# A minibinder on the surface of a Bacillales dUTPase

The binder covered a patch of a Bacillales dUTPase where an extended loop ran beside a helical surface, presenting a mixture of backbone groups, polar side chains and hydrophobic ones. The binder itself was a helical protein of 76 residues.

Target sequence: MNLAKLFEIQMVLDAHIESKHPRQEGEDRISKKILALLVEVGECANEARFFKFWSNDQKPKTKALRMPTMMEEDKEYYNPTLEEFVDGLHFVLGLGIEIEFVSYSTLGYSPEADDLTDMFTLVYEMISRFKRYQSVFHYGILFDCYMTLGKMLGFTWEQIEVAYYEKNQINHLRQANGY

Starting binder sequence: MTESDKKALKGLKELGKKHAKKTKGDPEMSAKAKRIAELAEQGDAKNMQEIMKLVAEIVEKHPELKALVKPLVDAP

Every structure and binding outcome here was computed, not measured. Each variant was compared with the parent sequence, meaning the best design up to that point.

## Around target Leu107, Tyr109 and Arg129

The binder carrying V55K and A56L was computed to bind far less favorably than the starting sequence. In binder helix 3, Ala56 had rested against target Leu107, which Val55 only grazed. The variant had no reliable pose. A charge beside that leucine or a poorly fitting branched side chain could have been responsible, but the two substitutions were not separated.

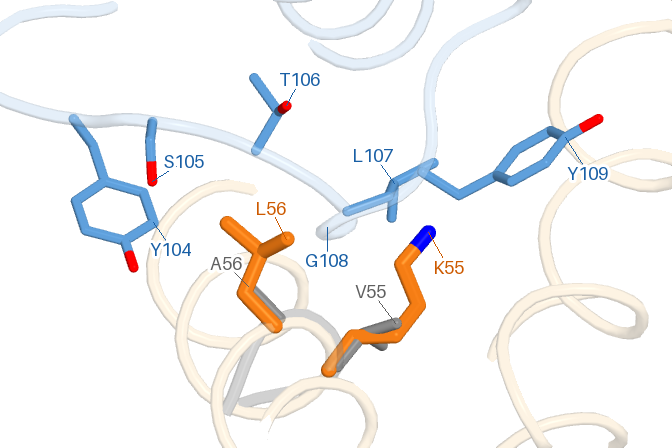
V55K and A56L are laid onto the earlier pose beside target Tyr104 to Tyr109, with old side chains gray, new ones orange and target residues blue. Each close-up shows one of several predicted models, with close polar atoms joined by dashes; the text follows the consensus of the predictions, so the two can differ.

With D5K and K66R in place, predicted binding was much worse. Binder Asp5 had lain at the fringe of target Ser135 and Val136, and binder Lys66 against target Tyr109. One substitution reversed a charge and the other enlarged a charged group, but no dependable complex emerged to show which mattered.

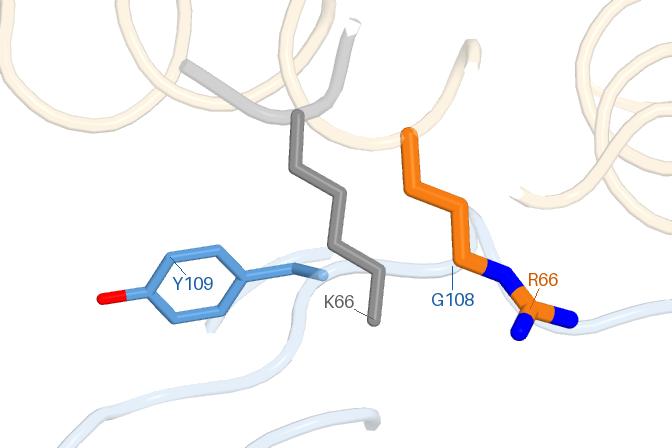
K66R is shown beside target Gly108 and Tyr109.

D5K paired with D74N was also modelled as a far worse binder, again without a trustworthy pose. Binder Asp74 had hydrogen-bonded to target Arg129 through its backbone, which asparagine could do in principle. The shared D5K was therefore a suspect, although it was never tested alone.

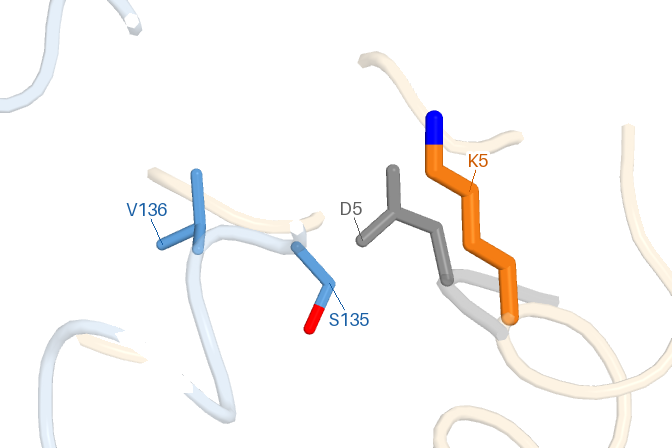
D5K is shown near target Ser135 and Val136.

## Target Phe137 and its surroundings

Computationally, the binder carrying A8E bound more favorably than the parent sequence. In binder helix 1, Ala8 had touched target Phe137. Glutamate kept that contact and added a hydrogen bond to target Ser135, suggesting that a longer side chain could lie along the ring and still reach a polar partner. A few contacts elsewhere disappeared, including the hydrogen bond from binder Ser4 to target His138. A8E was carried forward.

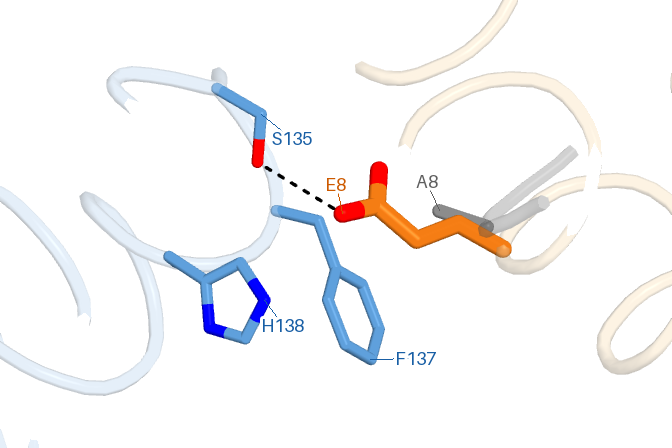
A8E is shown with target Ser135, Phe137 and His138.

With K70G and A75L in place, the binder was expected to bind far worse, and it could not be placed with confidence. Binder Lys70 had lain against target Tyr109 and hydrogen-bonded to it, while the backbone of binder Ala75 bonded to target Arg129. Glycine removes the side chain and tends to destabilize helices, so it may have loosened helix 4, though the leucine could also have contributed.

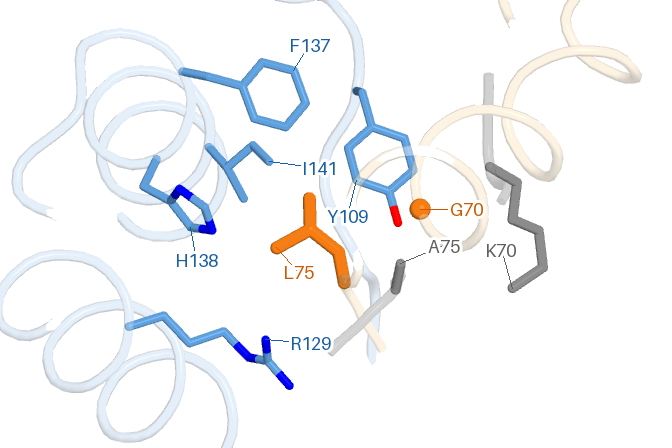
K70G and A75L are shown with target Tyr109, Arg129, Phe137, His138 and Ile141.

V55N with P76L gave a far better predicted binder. Binder Asn55 preserved valine's contact with target Leu107 and added a hydrogen bond to its backbone, the kind of partner an exposed loop offers an amide. At the binder's C-terminus, Pro76 had scarcely reached target Arg129. Leu76 bonded to it through the backbone, replacing the bond from binder Ala75, and settled against target Phe137.

Elsewhere, binder Leu12, Gln49 and Met52 gained contacts with target Phe137, Ser103 and Thr106, respectively. Neither substitution could be credited alone, and both entered the parent sequence.

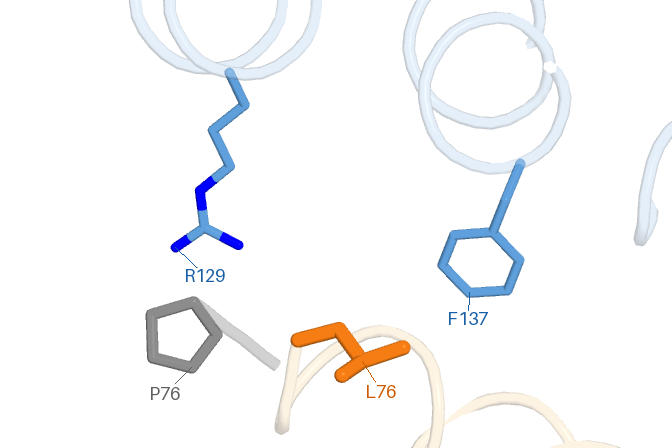
P76L is shown with target Arg129 and Phe137, with the old binder laid onto the new pose.

The binder carrying E8K and L12R was computed to bind much less favorably, with no credible pose. Binder Glu8 had hydrogen-bonded to target Ser135 and His138, and both it and binder Leu12 had touched target Phe137. Two long, positively charged side chains probably suited this partly hydrophobic spot poorly, and may have repelled each other a helical turn apart.

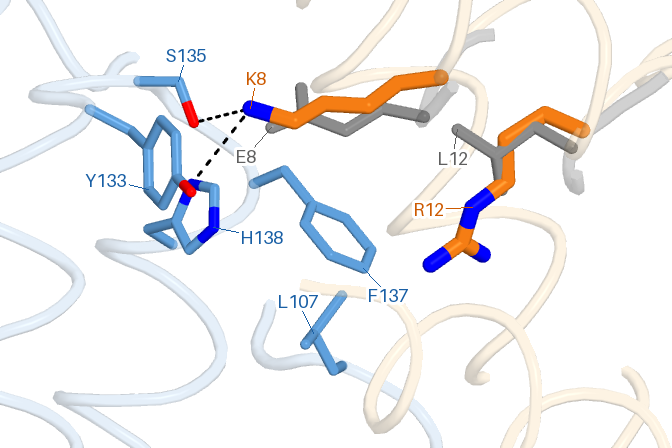
E8K and L12R are shown with target Leu107, Tyr133, Ser135, Phe137 and His138.

With S4A and M48W in place, predicted binding fell sharply. Binder Ala4 touched target Tyr133 as serine had. Binder Trp48 spread across target Ser135, Val136 and Phe137, where methionine had met only Phe137. However, binder Leu12 lost that ring, and binder Gln49 lost its hydrogen bonds to the backbone of target Val102 and Ser103. The bulky indole may have gained its contacts at its neighbors' expense.

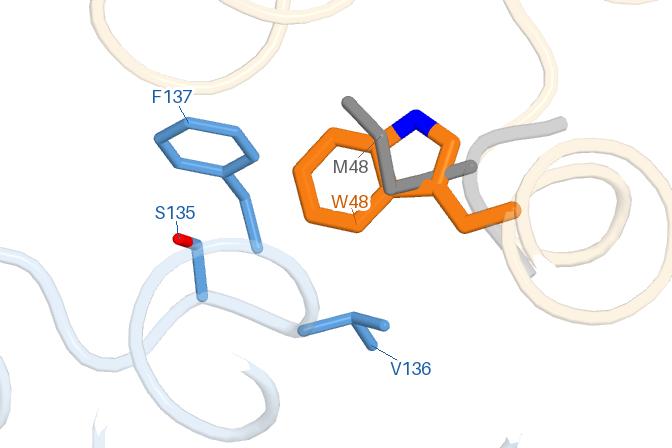
M48W is shown against target Ser135, Val136 and Phe137.

## Along the target loop from Glu100 to Pro111

E8L with A56H was modelled as a better binder. Binder Ala56 had only skimmed target Ser105 and Thr106. Histidine lay along target Thr106, Leu107 and Gly108 and hydrogen-bonded to both the side chain and backbone of Thr106, while its own backbone bonded to that of Leu107. A flat, polar ring seemed well suited to this open stretch of loop.

Binder Leu8 kept the contact with target Phe137 but gave up glutamate's hydrogen bonds, so those were dispensable, at least alongside His56. Both substitutions were carried forward.

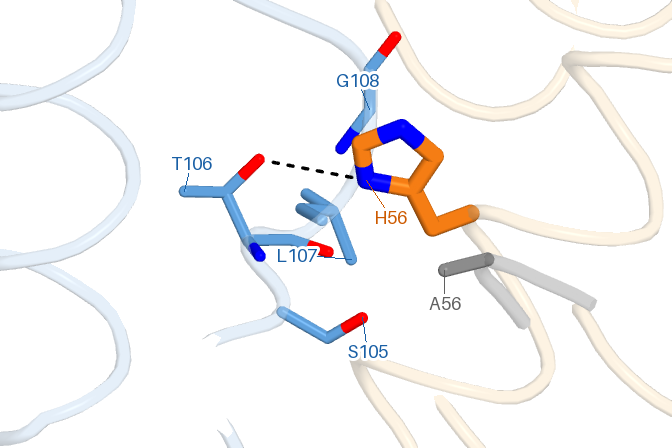
A56H is shown beside target Ser105, Thr106, Leu107 and Gly108.

Computationally, the binder carrying L8Q and Q49Y bound far less favorably and had no reliable pose. Binder Gln49 had hydrogen-bonded to the backbone of target Glu100, Val102 and Ser103, and to the Ser103 side chain. Tyrosine was unlikely to reproduce that amide network. L8Q also put a polar group beside target Phe137, so the cause remained ambiguous.

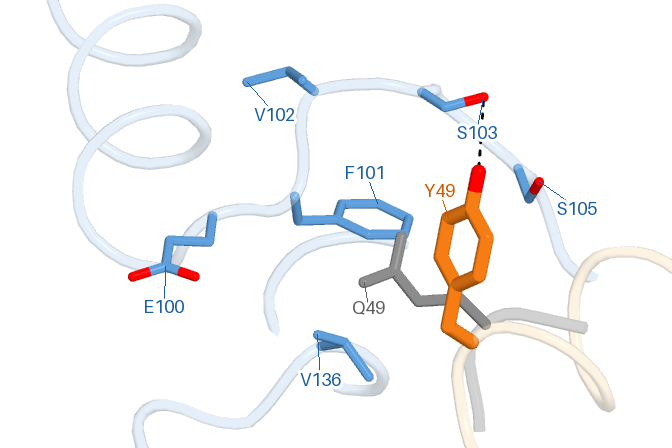
Q49Y is shown with target Glu100 to Ser103, Ser105 and Val136.

With V73A alone in place, the binder was predicted to bind much worse. Val73, in binder helix 4, had nestled among target Tyr109, Pro111 and Ile141, whereas alanine reached only Tyr109. Binder His56 also lost its hydrogen bonds to target Thr106. Trimming the valine apparently left a hydrophobic recess underfilled and disturbed the neighboring helix.

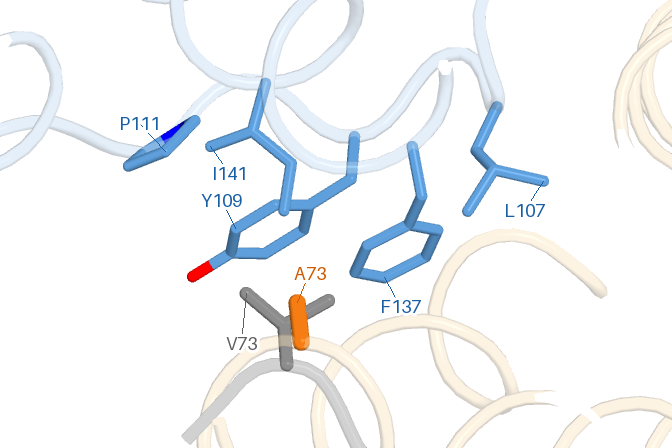
V73A is shown with target Leu107, Tyr109, Pro111, Phe137 and Ile141.

M52I gave a far worse predicted binder. Binder Met52 had spanned target Thr106 and Leu107 in the loop and Val136 and Phe137 in the helix. Isoleucine kept all but Phe137, and binder Leu12 lost that ring too. Hydrophobicity alone seemed insufficient, probably because a shorter, beta-branched side chain lacks methionine's reach and flexibility.

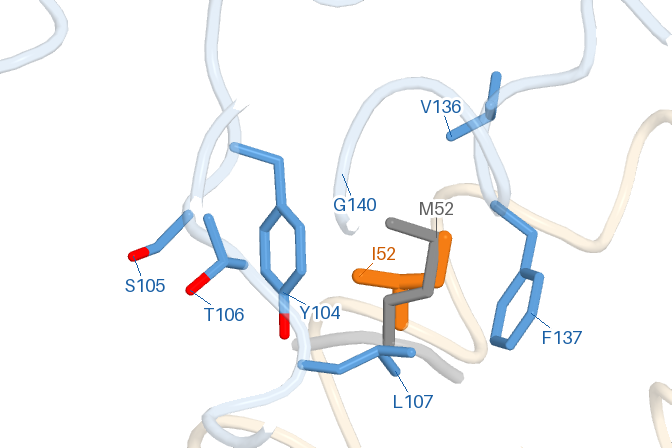
M52I is shown with target Tyr104 to Leu107, Val136, Phe137 and Gly140.

The binder carrying M52A was likewise computed to bind far less favorably. Alanine retained only target Thr106, and binder Gln49 and His56 each lost hydrogen bonding to the loop backbone. This supported the inference that position 52 needed a side chain long enough to bridge loop and helix.

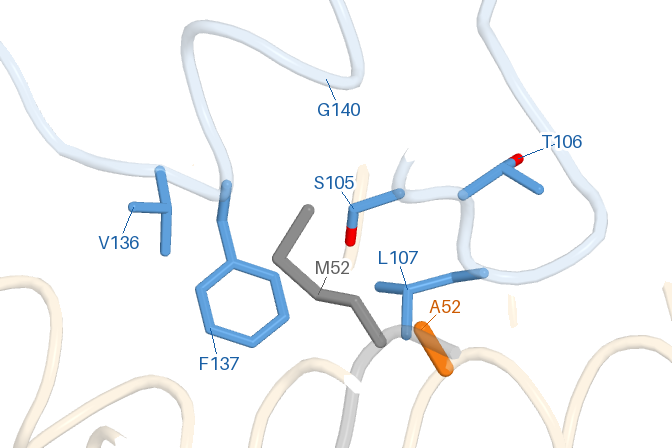
M52A is shown with target Ser105 to Leu107, Val136, Phe137 and Gly140.

## Near target Tyr109 and His138

With L8I and K66Y in place, the binder was expected to bind worse. Binder Ile8 touched target His138 as well as Phe137. Binder Tyr66 kept lysine's contact with target Tyr109 and added packing and a hydrogen bond at the Gly108 backbone. Meanwhile, binder Leu12 and Met48 lost target Phe137, and binder His56 lost its bond to the target Thr106 backbone. Those losses may have outweighed the local gains.

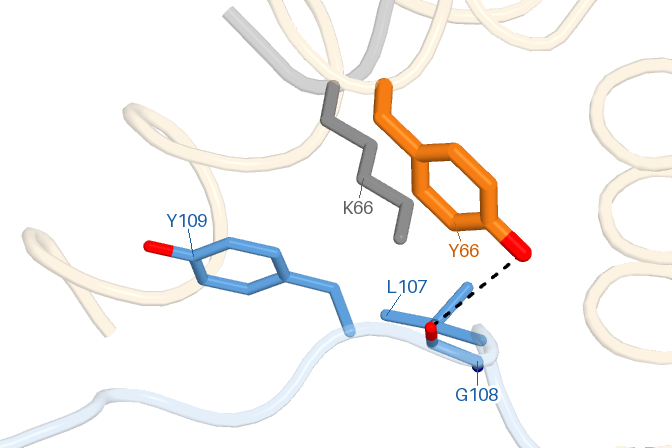
K66Y is shown beside target Leu107, Gly108 and Tyr109.

L76V was modelled as a roughly neutral change. Binder Val76 still met target Phe137 but lacked leucine's contact with target His138 and its backbone bond to target Arg129. The backbone of binder Val73 bonded to that arginine instead, perhaps compensating. The parent sequence kept Leu76.

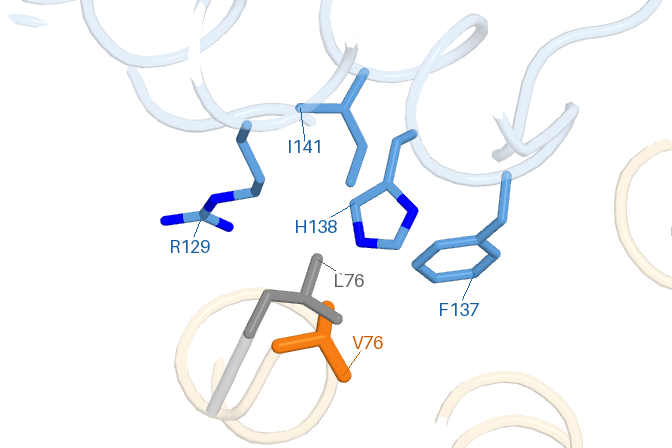
L76V is shown with target Arg129, Phe137, His138 and Ile141.

## Binder helix 3 beside target Ser103

Computationally, the binder carrying Q49N bound far less favorably. Asparagine has the same amide as glutamine on a chain one carbon shorter. It touched target Val102, Ser103 and Val136 but made none of glutamine's hydrogen bonds, suggesting that the amide needed the extra reach.

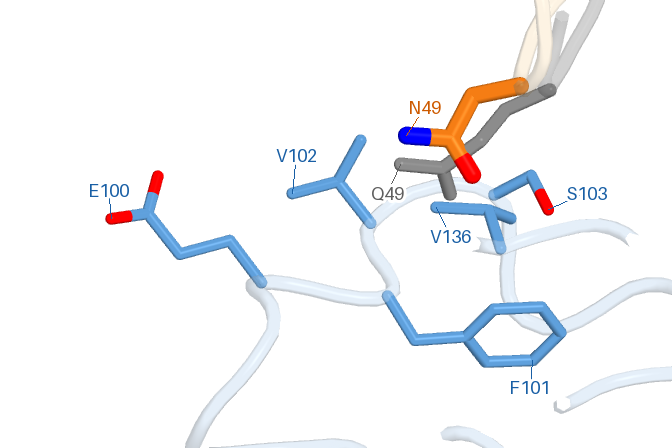
Q49N is shown with target Glu100 to Ser103 and Val136.

With Q49E and M52A in place, predicted binding was much worse. Binder Glu49 kept a hydrogen bond to target Ser103 but none to the loop backbone, consistent with a carboxylate being unable to donate them. Binder Ala52 touched only target Ser105 and Phe137. Because M52A had been very damaging alone, the cost of glutamate could not be isolated.

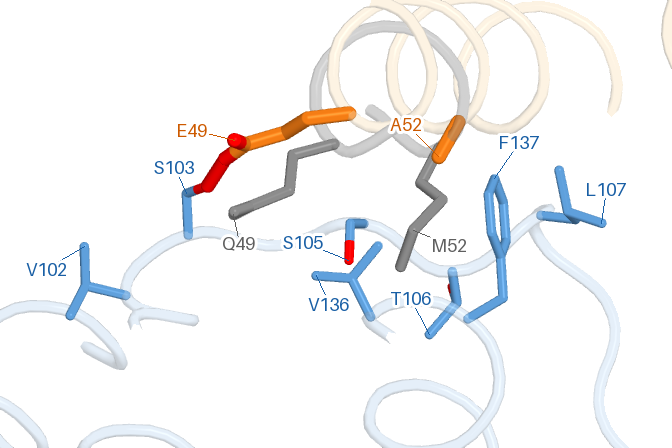
Q49E and M52A are shown with target Val102, Ser103, Ser105 to Leu107, Val136 and Phe137.

## The interface as a whole

The best design was the parent sequence established by E8L and A56H. It differed from the start by A8L, V55N, A56H and P76L, and was predicted to bind far better, with a confidently modelled interface.

Final binder sequence: MTESDKKLLKGLKELGKKHAKKTKGDPEMSAKAKRIAELAEQGDAKNMQEIMKLNHEIVEKHPELKALVKPLVDAL

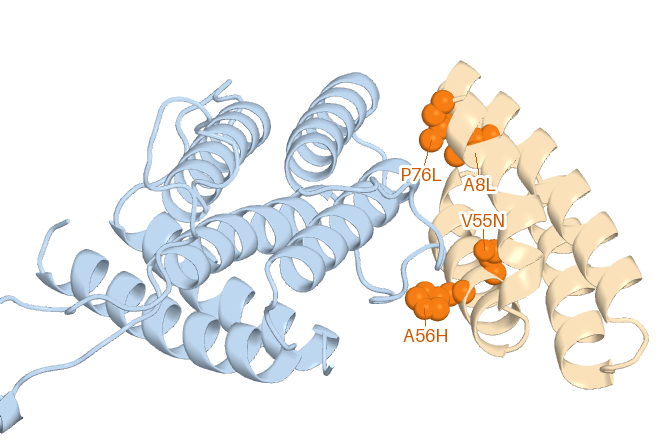
The whole final complex is shown with the target pale blue, the binder pale orange and the side chains that differ from the start as orange spheres.

Along the target loop, the predictions favored polar binder side chains that could reach its backbone: glutamine at 49, asparagine at 55 and histidine at 56, although the last two arrived in paired substitutions. Between loop and helix, they favored a long, flexible methionine at binder position 52 and valine at 73. Around target Phe137, the preferred design placed Leu8, Leu12, Met48 and Leu76, with valine tolerated at 76, while its Lys66 and Lys70 lay against target Tyr109.

The predictions most clearly disfavored shortening binder positions 49, 52 or 73, or exchanging Met52 for isoleucine. On the weaker evidence of paired substitutions, they also argued against new positive charges on the target-facing side of helix 1, glycine at 70, and large aromatic residues at 48, 49 or 66.